Valine is the signature residue of this site on the lipid-binding protein AIR1 from Vigna, recurring across its helices and loops to give a largely nonpolar surface. The binder is a 74-residue minibinder. All structures and binding changes described here come from computer prediction rather than measurement.

Target sequence: MGSSQYLGLLLLSLSLVSVSVVRSQTCPNLSACVSVLNVVNVTVGVLPDPSCCSVFPGLSSSQAEICLRNAITTESAVAPLLGIVNLNATISTMIRSCNVTVGA

Starting binder: NRKKRIQKEIDKLIKKAEKLVKEFDDKKIKKGFLRLLKDYKKAKEQGDEKALRKLKISIKFIMLSLIEQKMNNN

Predicted starting complex, target first:
Amino acid sequence: MGSSQYLGLLLLSLSLVSVSVVRSQTCPNLSACVSVLNVVNVTVGVLPDPSCCSVFPGLSSSQAEICLRNAITTESAVAPLLGIVNLNATISTMIRSCNVTVGA
Amino acid sequence: NRKKRIQKEIDKLIKKAEKLVKEFDDKKIKKGFLRLLKDYKKAKEQGDEKALRKLKISIKFIMLSLIEQKMNNN
Repeated sequence: MGSSQYLGLLLLSLSLVSVSVVRSQTCPNLSACVSVLNVVNVTVGVLPDPSCCSVFPGLSSSQAEICLRNAITTESAVAPLLGIVNLNATISTMIRSCNVTVGA
Repeated sequence: NRKKRIQKEIDKLIKKAEKLVKEFDDKKIKKGFLRLLKDYKKAKEQGDEKALRKLKISIKFIMLSLIEQKMNNN
């Protein structure tokens, strides 16, 4: 009898909706991530500190981009710089750098 | 002590950032960097640790962005 199949699909749908709403409101504190960026790579390239990359577990690349953009644009230390820097390229590089470090 | 340690860190970052800013020779970038230096001088004079921490973030972010622009200079 198939009534349990409908309950399973319904519970799965409700779980997915509930989890998504909670996750979308809970970004890691990435402002600390910006503050610990490893400037030692100034001459070679931009590589975030490994401690910064450790706050990305469980986030997709698009979730990480959204959370990082929100943390950066709400940071009062960065707001005056948004007119002189390329925010999108910087965010993409930060995420790519963490993927390279983890994927080594 | 904590304030003095933060000031030493910011001074080192400023030296590195100044070299990057000179490489770009861009009026907007120079103006933004000079504003950060003015804010840093004020924060030091007032002993404002919260402002010093924000300035450290600001300097690191501008360095990150300038390095990224240098790498994407095509």

The starting design, the first incumbent, meets the target mainly through its third helix. Every substitution is in the binder and is made on the current incumbent.

## Candidate 1

S to Y at position 58 replaces a hydrogen bond to the backbone of target A77, and E to L at position 68 replaces one to target T93. Benchmarked against the incumbent, this variant ranks lower for predicted binding. No reliable pose emerges, perhaps because tyrosine crowds A77 or because leucine cannot hydrogen-bond.

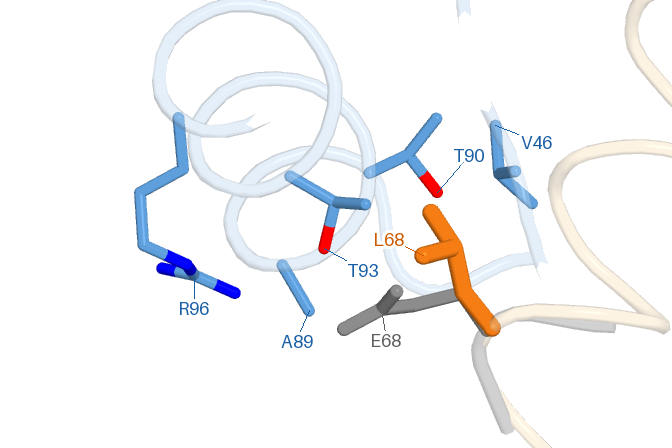
E to L at position 68, overlaid on the incumbent's pose near target A89, T93 and R96, with the old side chain gray, the new orange and target residues blue. The close-ups each come from a single predicted structure, whose polar contacts are dashed; the description keeps to bonds found in a majority of the models.

## Candidate 2

This candidate combines D to E at position 11, F to Y at position 61 and L to I at position 64. D11 has no consistent contact, F61 sits among target I72, V78, L81, V85 and T90, and L64 touches target L37, V46, T90 and M94. Predicted binding gets worse, and the placement is uncertain. Burying tyrosine's hydroxyl among nonpolar groups is a plausible cost.

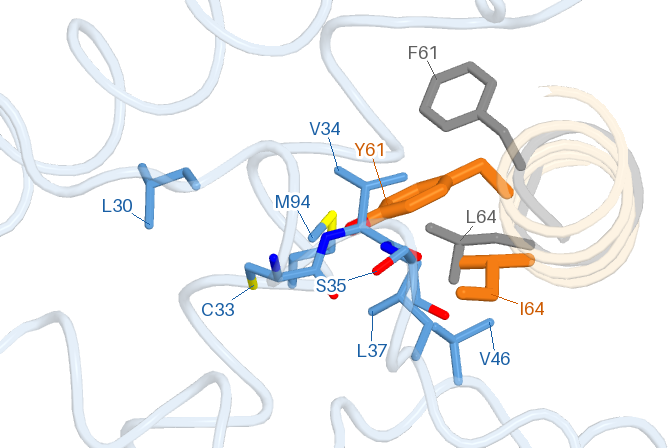
F to Y at position 61 and L to I at position 64, overlaid near target V34, L37 and M94.

## Candidate 3

The substitutions are E to Q at position 23, I to V at position 57 and I to A at position 62. E23 lacks a steady partner, I57 rests on target S35 and A77, and I62 grazes target L81 and I84. With these made, modelled affinity slips. The complex is unresolved; shortening both isoleucines may leave too little nonpolar contact.

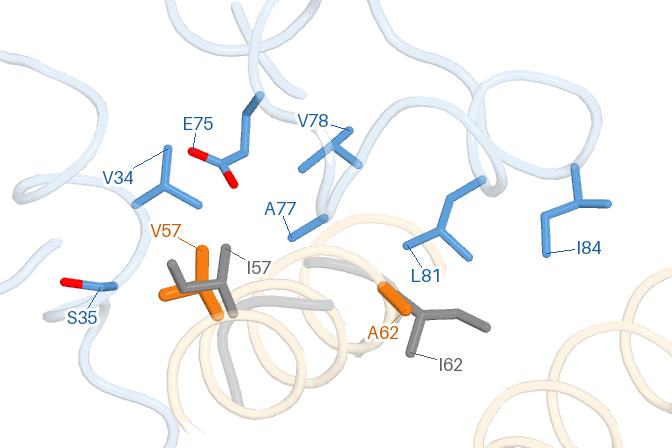
I to V at position 57 and I to A at position 62, overlaid near target S35, A77 and L81.

## Candidate 4

K to E at position 54 alters a hydrogen-bond partner of target S76, while I to M at position 57 alters the contact with target S35 and A77. The variant ranks below the incumbent for predicted binding and has no dependable pose. The new glutamate may be repelled by nearby target E75.

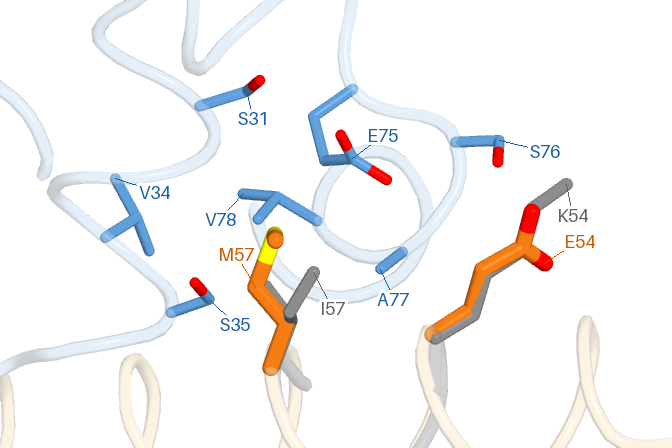
K to E at position 54 and I to M at position 57, overlaid near target E75, S76 and A77.

## Candidate 5

G to V at position 32 adds a side chain where the second helix just reaches target I84. I to N at position 67 replaces a residue lying against target V42, G45 and V46. Here, computed binding gets better, and the candidate becomes the incumbent.

V32 now packs against target I84, as do binder K28 and I62, while binder K16 reaches target V39. N67 hydrogen-bonds to the backbone of target V44. Either added cover for I84 or an amide suited to exposed loop backbone could explain the gain.

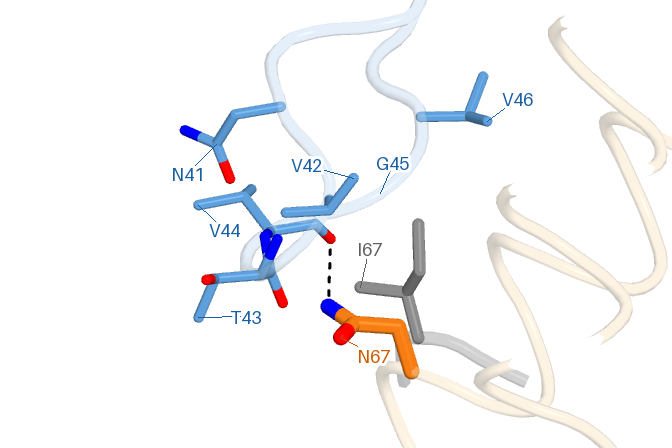
I to N at position 67, beside target V42, V44, G45 and V46.

## Candidate 6

L to M at position 36 changes a contact with target L81. E to D at position 68 shortens a residue that touches target A89, hydrogen-bonds to T93 and forms a salt bridge with R96. Predicted affinity is roughly preserved, and the incumbent stays.

M36 only brushes L81, and D68 keeps the T93 bond without the salt bridge. Binder N67 also loses its bond to target V44. These contacts appear individually dispensable.

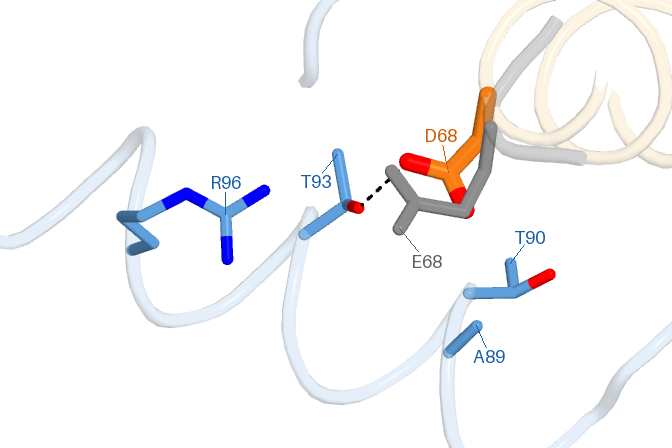
E to D at position 68, beside target A89, T93 and R96.

## Candidate 7

I to Y at position 57 enlarges a residue set against target V34, S35 and A77, and N to L at position 67 removes the amide bonded to target V44. Against the incumbent, the variant ranks far lower for predicted binding. No credible pose results. Tyrosine may be too bulky, and leucine cannot bond to the loop backbone.

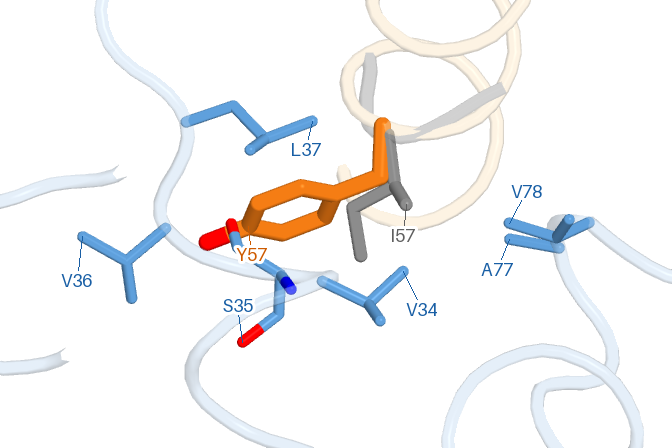
I to Y at position 57, overlaid near target V34, S35 and A77.

## Candidate 8

This candidate carries I to N at position 29, L to M at position 36 and K to E at position 60. The original residues touch target I84, L81 and L37 respectively, with K60 bonding to the L37 backbone. Expected binding gets much worse, without a settled pose. M36 was tolerated earlier, so suspicion falls on the polar N29 and on E60, which cannot donate a hydrogen bond to a backbone carbonyl.

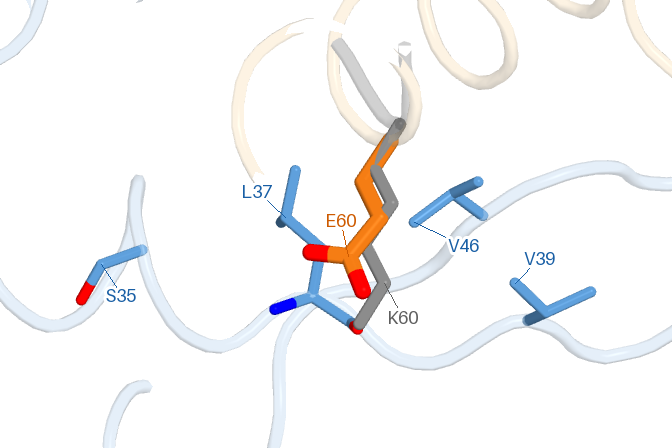
K to E at position 60, overlaid near target S35, L37 and V39.

## Candidate 9

L to M at position 13 changes a contact with target V39. F to Q at position 61 and L to A at position 64 replace residues that together cover target I72, V78, L81, V46 and M94. Modelled affinity falls sharply, and no pose is trustworthy. Losing both large hydrophobic side chains probably hollows out the interface.

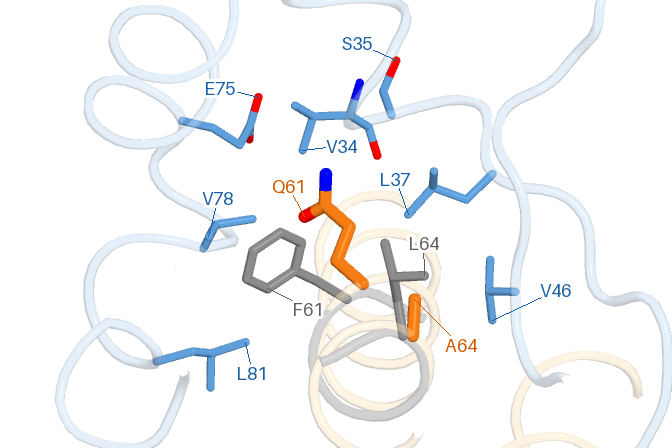
F to Q at position 61 and L to A at position 64, overlaid near target V46, V78 and L81.

## Candidate 10

The substitutions are K to E at position 60, F to L at position 61 and E to H at position 68. They affect, in order, the bond to target L37, the packing around target V78, and the links to target T93 and R96. The variant ranks well below the incumbent for predicted binding, with its placement unclear. Leucine may underfill the ring's space, although E60 is equally suspect.

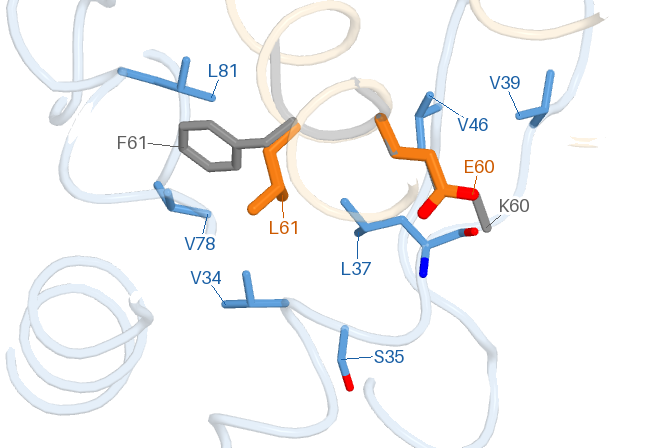
K to E at position 60 and F to L at position 61, overlaid near target L37, V78 and L81.

## Candidate 11

I to K at position 29 and I to D at position 62 replace two contacts with target I84. L to Q at position 64 replaces one with target V46, T90 and M94. Computed binding becomes much weaker, and the complex is poorly defined. Each substitution puts a polar or charged group against a largely nonpolar surface, which likely costs hydration with little return.

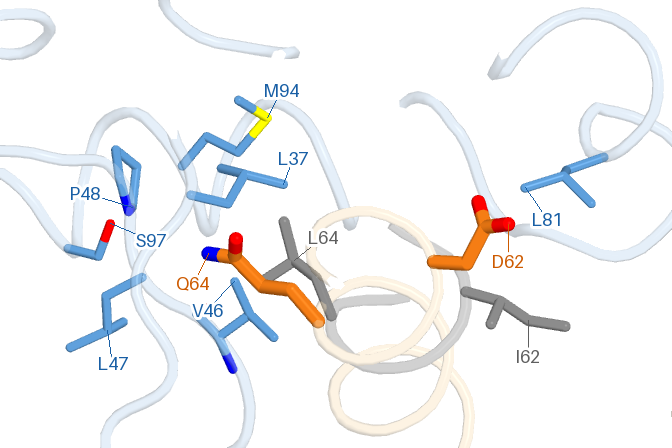
I to D at position 62 and L to Q at position 64, overlaid near target V46, L81 and M94.

## Candidate 12

K to N at position 28 shortens a residue touching target I84, and F to Y at position 61 adds a hydroxyl to the ring among target I72, V78 and L81. Predicted affinity drops steeply, leaving no reliable pose. This second setback with Y61 suggests a poorly accommodated hydroxyl, though neither candidate tests it alone.

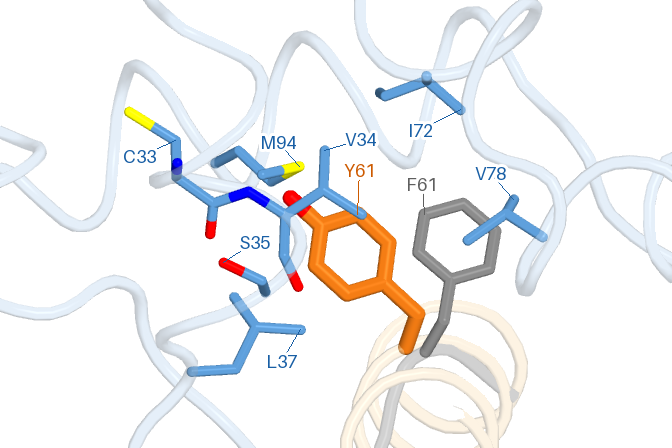
F to Y at position 61, overlaid near target V34, I72, V78 and M94.

## Candidate 13

This candidate combines F to W at position 61, I to L at position 62 and E to Q at position 68. F61 occupies the pocket around target V78, I62 touches target I84, and E68 engages target A89, T93 and R96. The variant ranks higher for predicted binding and replaces the incumbent.

W61 keeps most of phenylalanine's partners, adds target V34, L37 and M94, and hydrogen-bonds to the V34 backbone. L62 shifts to target L81, and Q68 retains the T93 bond. Binder K16, L64 and N67 each lose a contact. Tryptophan plausibly fills the pocket better while satisfying its ring NH, but the three effects are not separable.

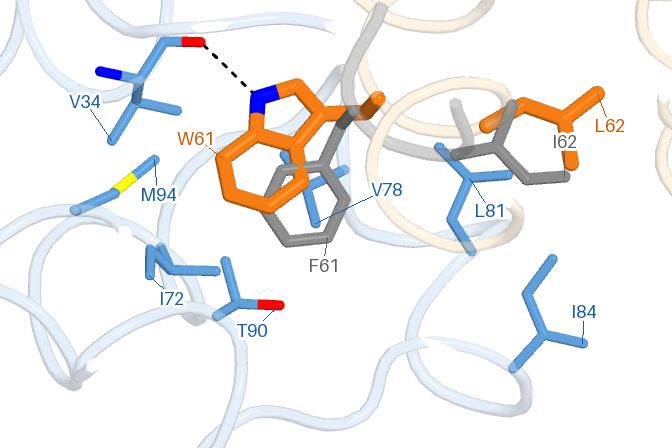
F to W at position 61 and I to L at position 62, among target V34, V78, L81 and M94.

## Candidate 14

The substitutions are D to G at position 25, L to I at position 64 and S to A at position 65. D25 lies in a loop without steady target contact, L64 touches target V46 and T90, and S65 bonds to the backbone of target I84 beside V85. Modelled binding improves, and all three are carried forward.

I64 adds target V85, A65 packs against I84 and V85, and G25 stays uninvolved. Binder M63 reaches target V39, Q68 trades target T93 for the N86 backbone, and W61 loses its packing against target V34. Closer nonpolar fit around V85 may outweigh the lost serine bond. I64 also appeared in candidate 2, so its effect depends on context or was masked there.

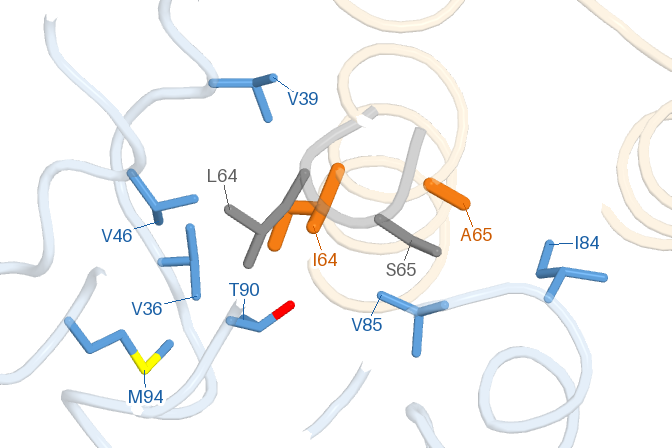
L to I at position 64 and S to A at position 65, beside target V46, I84 and V85.

## Candidate 15

V to G at position 32 removes a side chain resting on target I84. N to R at position 67 lengthens one that now only skims target V39 and V42. Expected affinity declines markedly, with no convincing pose. Glycine may uncover I84 and loosen the binder's helix, while arginine may fit the target loop poorly.

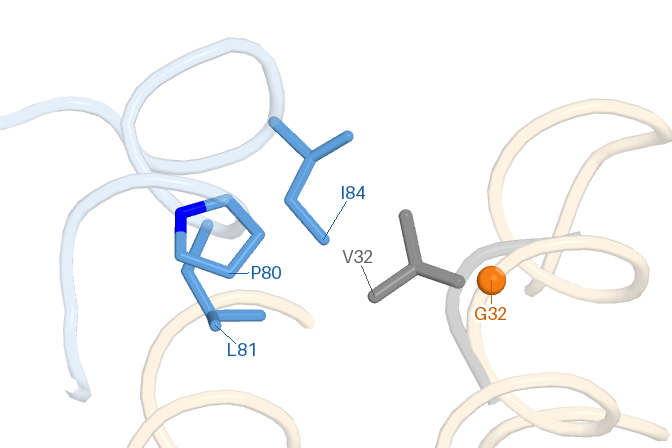
V to G at position 32, overlaid near target P80, L81 and I84.

## Candidate 16

I to R at position 57 and S to D at position 58 change two contacts with target A77, one a backbone hydrogen bond. I to S at position 64 shrinks the residue against target V46, V85 and T90. The variant ranks far below the incumbent for predicted binding and cannot be placed reliably. Buried charge and lost hydrophobic packing are both likely penalties.

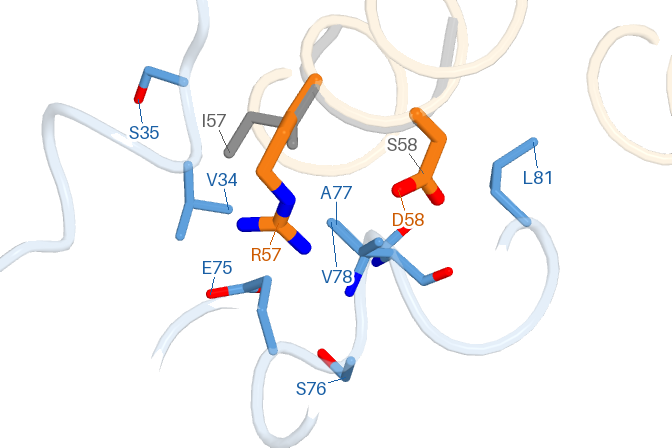
I to R at position 57 and S to D at position 58, overlaid near target S35, A77 and V78.

## Candidate 17

This candidate carries K to Q at position 54, A to Q at position 65 and Q to D at position 68. K54 bonds to target S76, A65 sits against target I84 and V85, and Q68 bonds to target N86 and T90. Computed binding gets considerably worse, and the pose is indeterminate. Glutamine may crowd position 65; aspartate at 68, tolerated earlier, may no longer suit its partners.

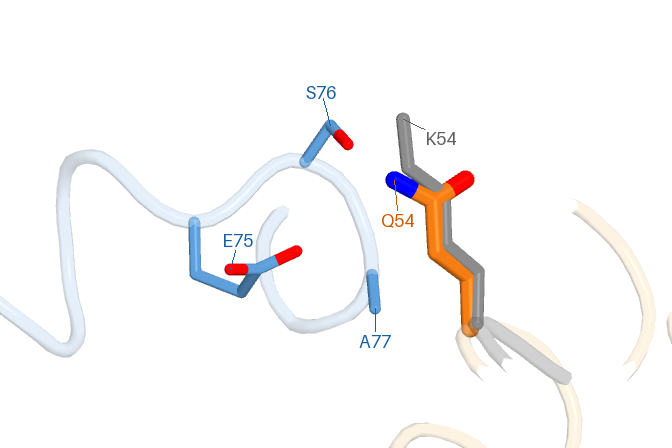
K to Q at position 54, overlaid near target E75, S76 and A77.

## Candidate 18

K to L at position 16 and I to F at position 59 replace residues with no consistent target contact in the incumbent. Predicted affinity climbs substantially, and both substitutions are kept.

L16 packs against target V40, while F59 makes no steady target contact. Binder K54 gains a salt bridge with target E75, and W61 again packs against target V34. Leucine plausibly extends the nonpolar interface; the contacts do not explain any contribution from F59.

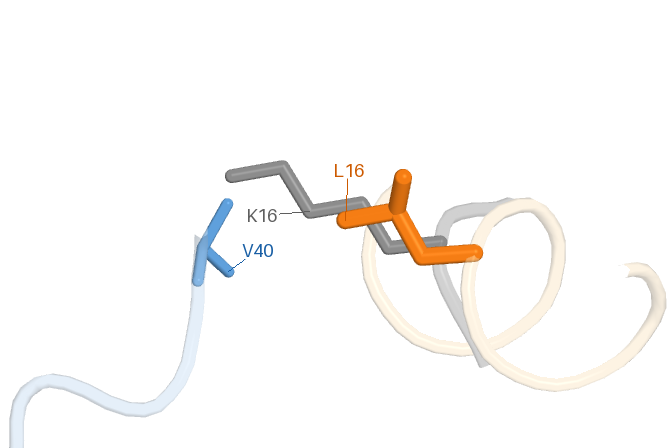
K to L at position 16, beside target V40.

## What the predictions favor

Candidate 18 is the best design overall, accumulating the substitutions of candidates 5, 13, 14 and 18. Its predicted binding far exceeds that of the start, and its interface is modelled with confidence.

Final binder: NRKKRIQKEIDKLIKLAEKLVKEFGDKKIKKVFLRLLKDYKKAKEQGDEKALRKLKISFKWLMIALNQQKMNNN

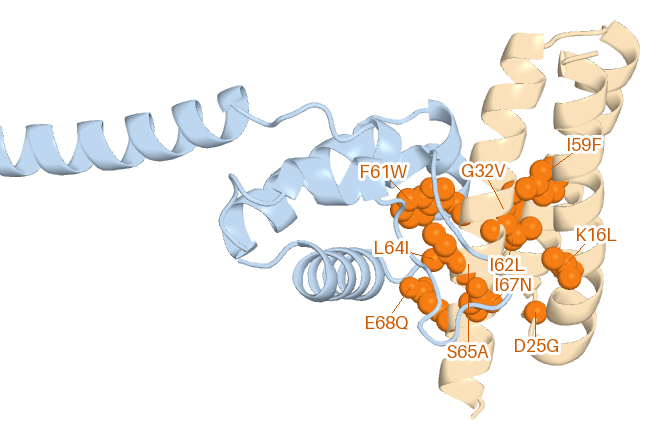
The final complex, with the target pale blue, the binder pale orange and side chains that differ from the start as orange spheres.

The predictions favor a hydrophobic interface centred on binder position 61, where tryptophan fills the pocket lined by target L37, I72, V78, L81 and M94 and bonds to the V34 backbone. Around it, they favor aliphatic residues: isoleucine at 57 and 64, leucine at 62 and a small alanine at 65. Binder I29 and V32 cover target I84, while L16 and M63 meet target V40 and V39.

Polar groups are favored where they find partners, often in the target's backbone. Binder K54 pairs with target E75 and S76, S58 with A77, K60 with S35 and L37, N67 with V39 and G45, and Q68 with N86 and T90.

Because every candidate combines substitutions, individual preferences remain inferences. The predictions argue against tyrosine or smaller residues at 61, polar or charged replacements at 29, 57, 62 and 64, acidic residues at 54, 58 and 60, and leucine or arginine at 67.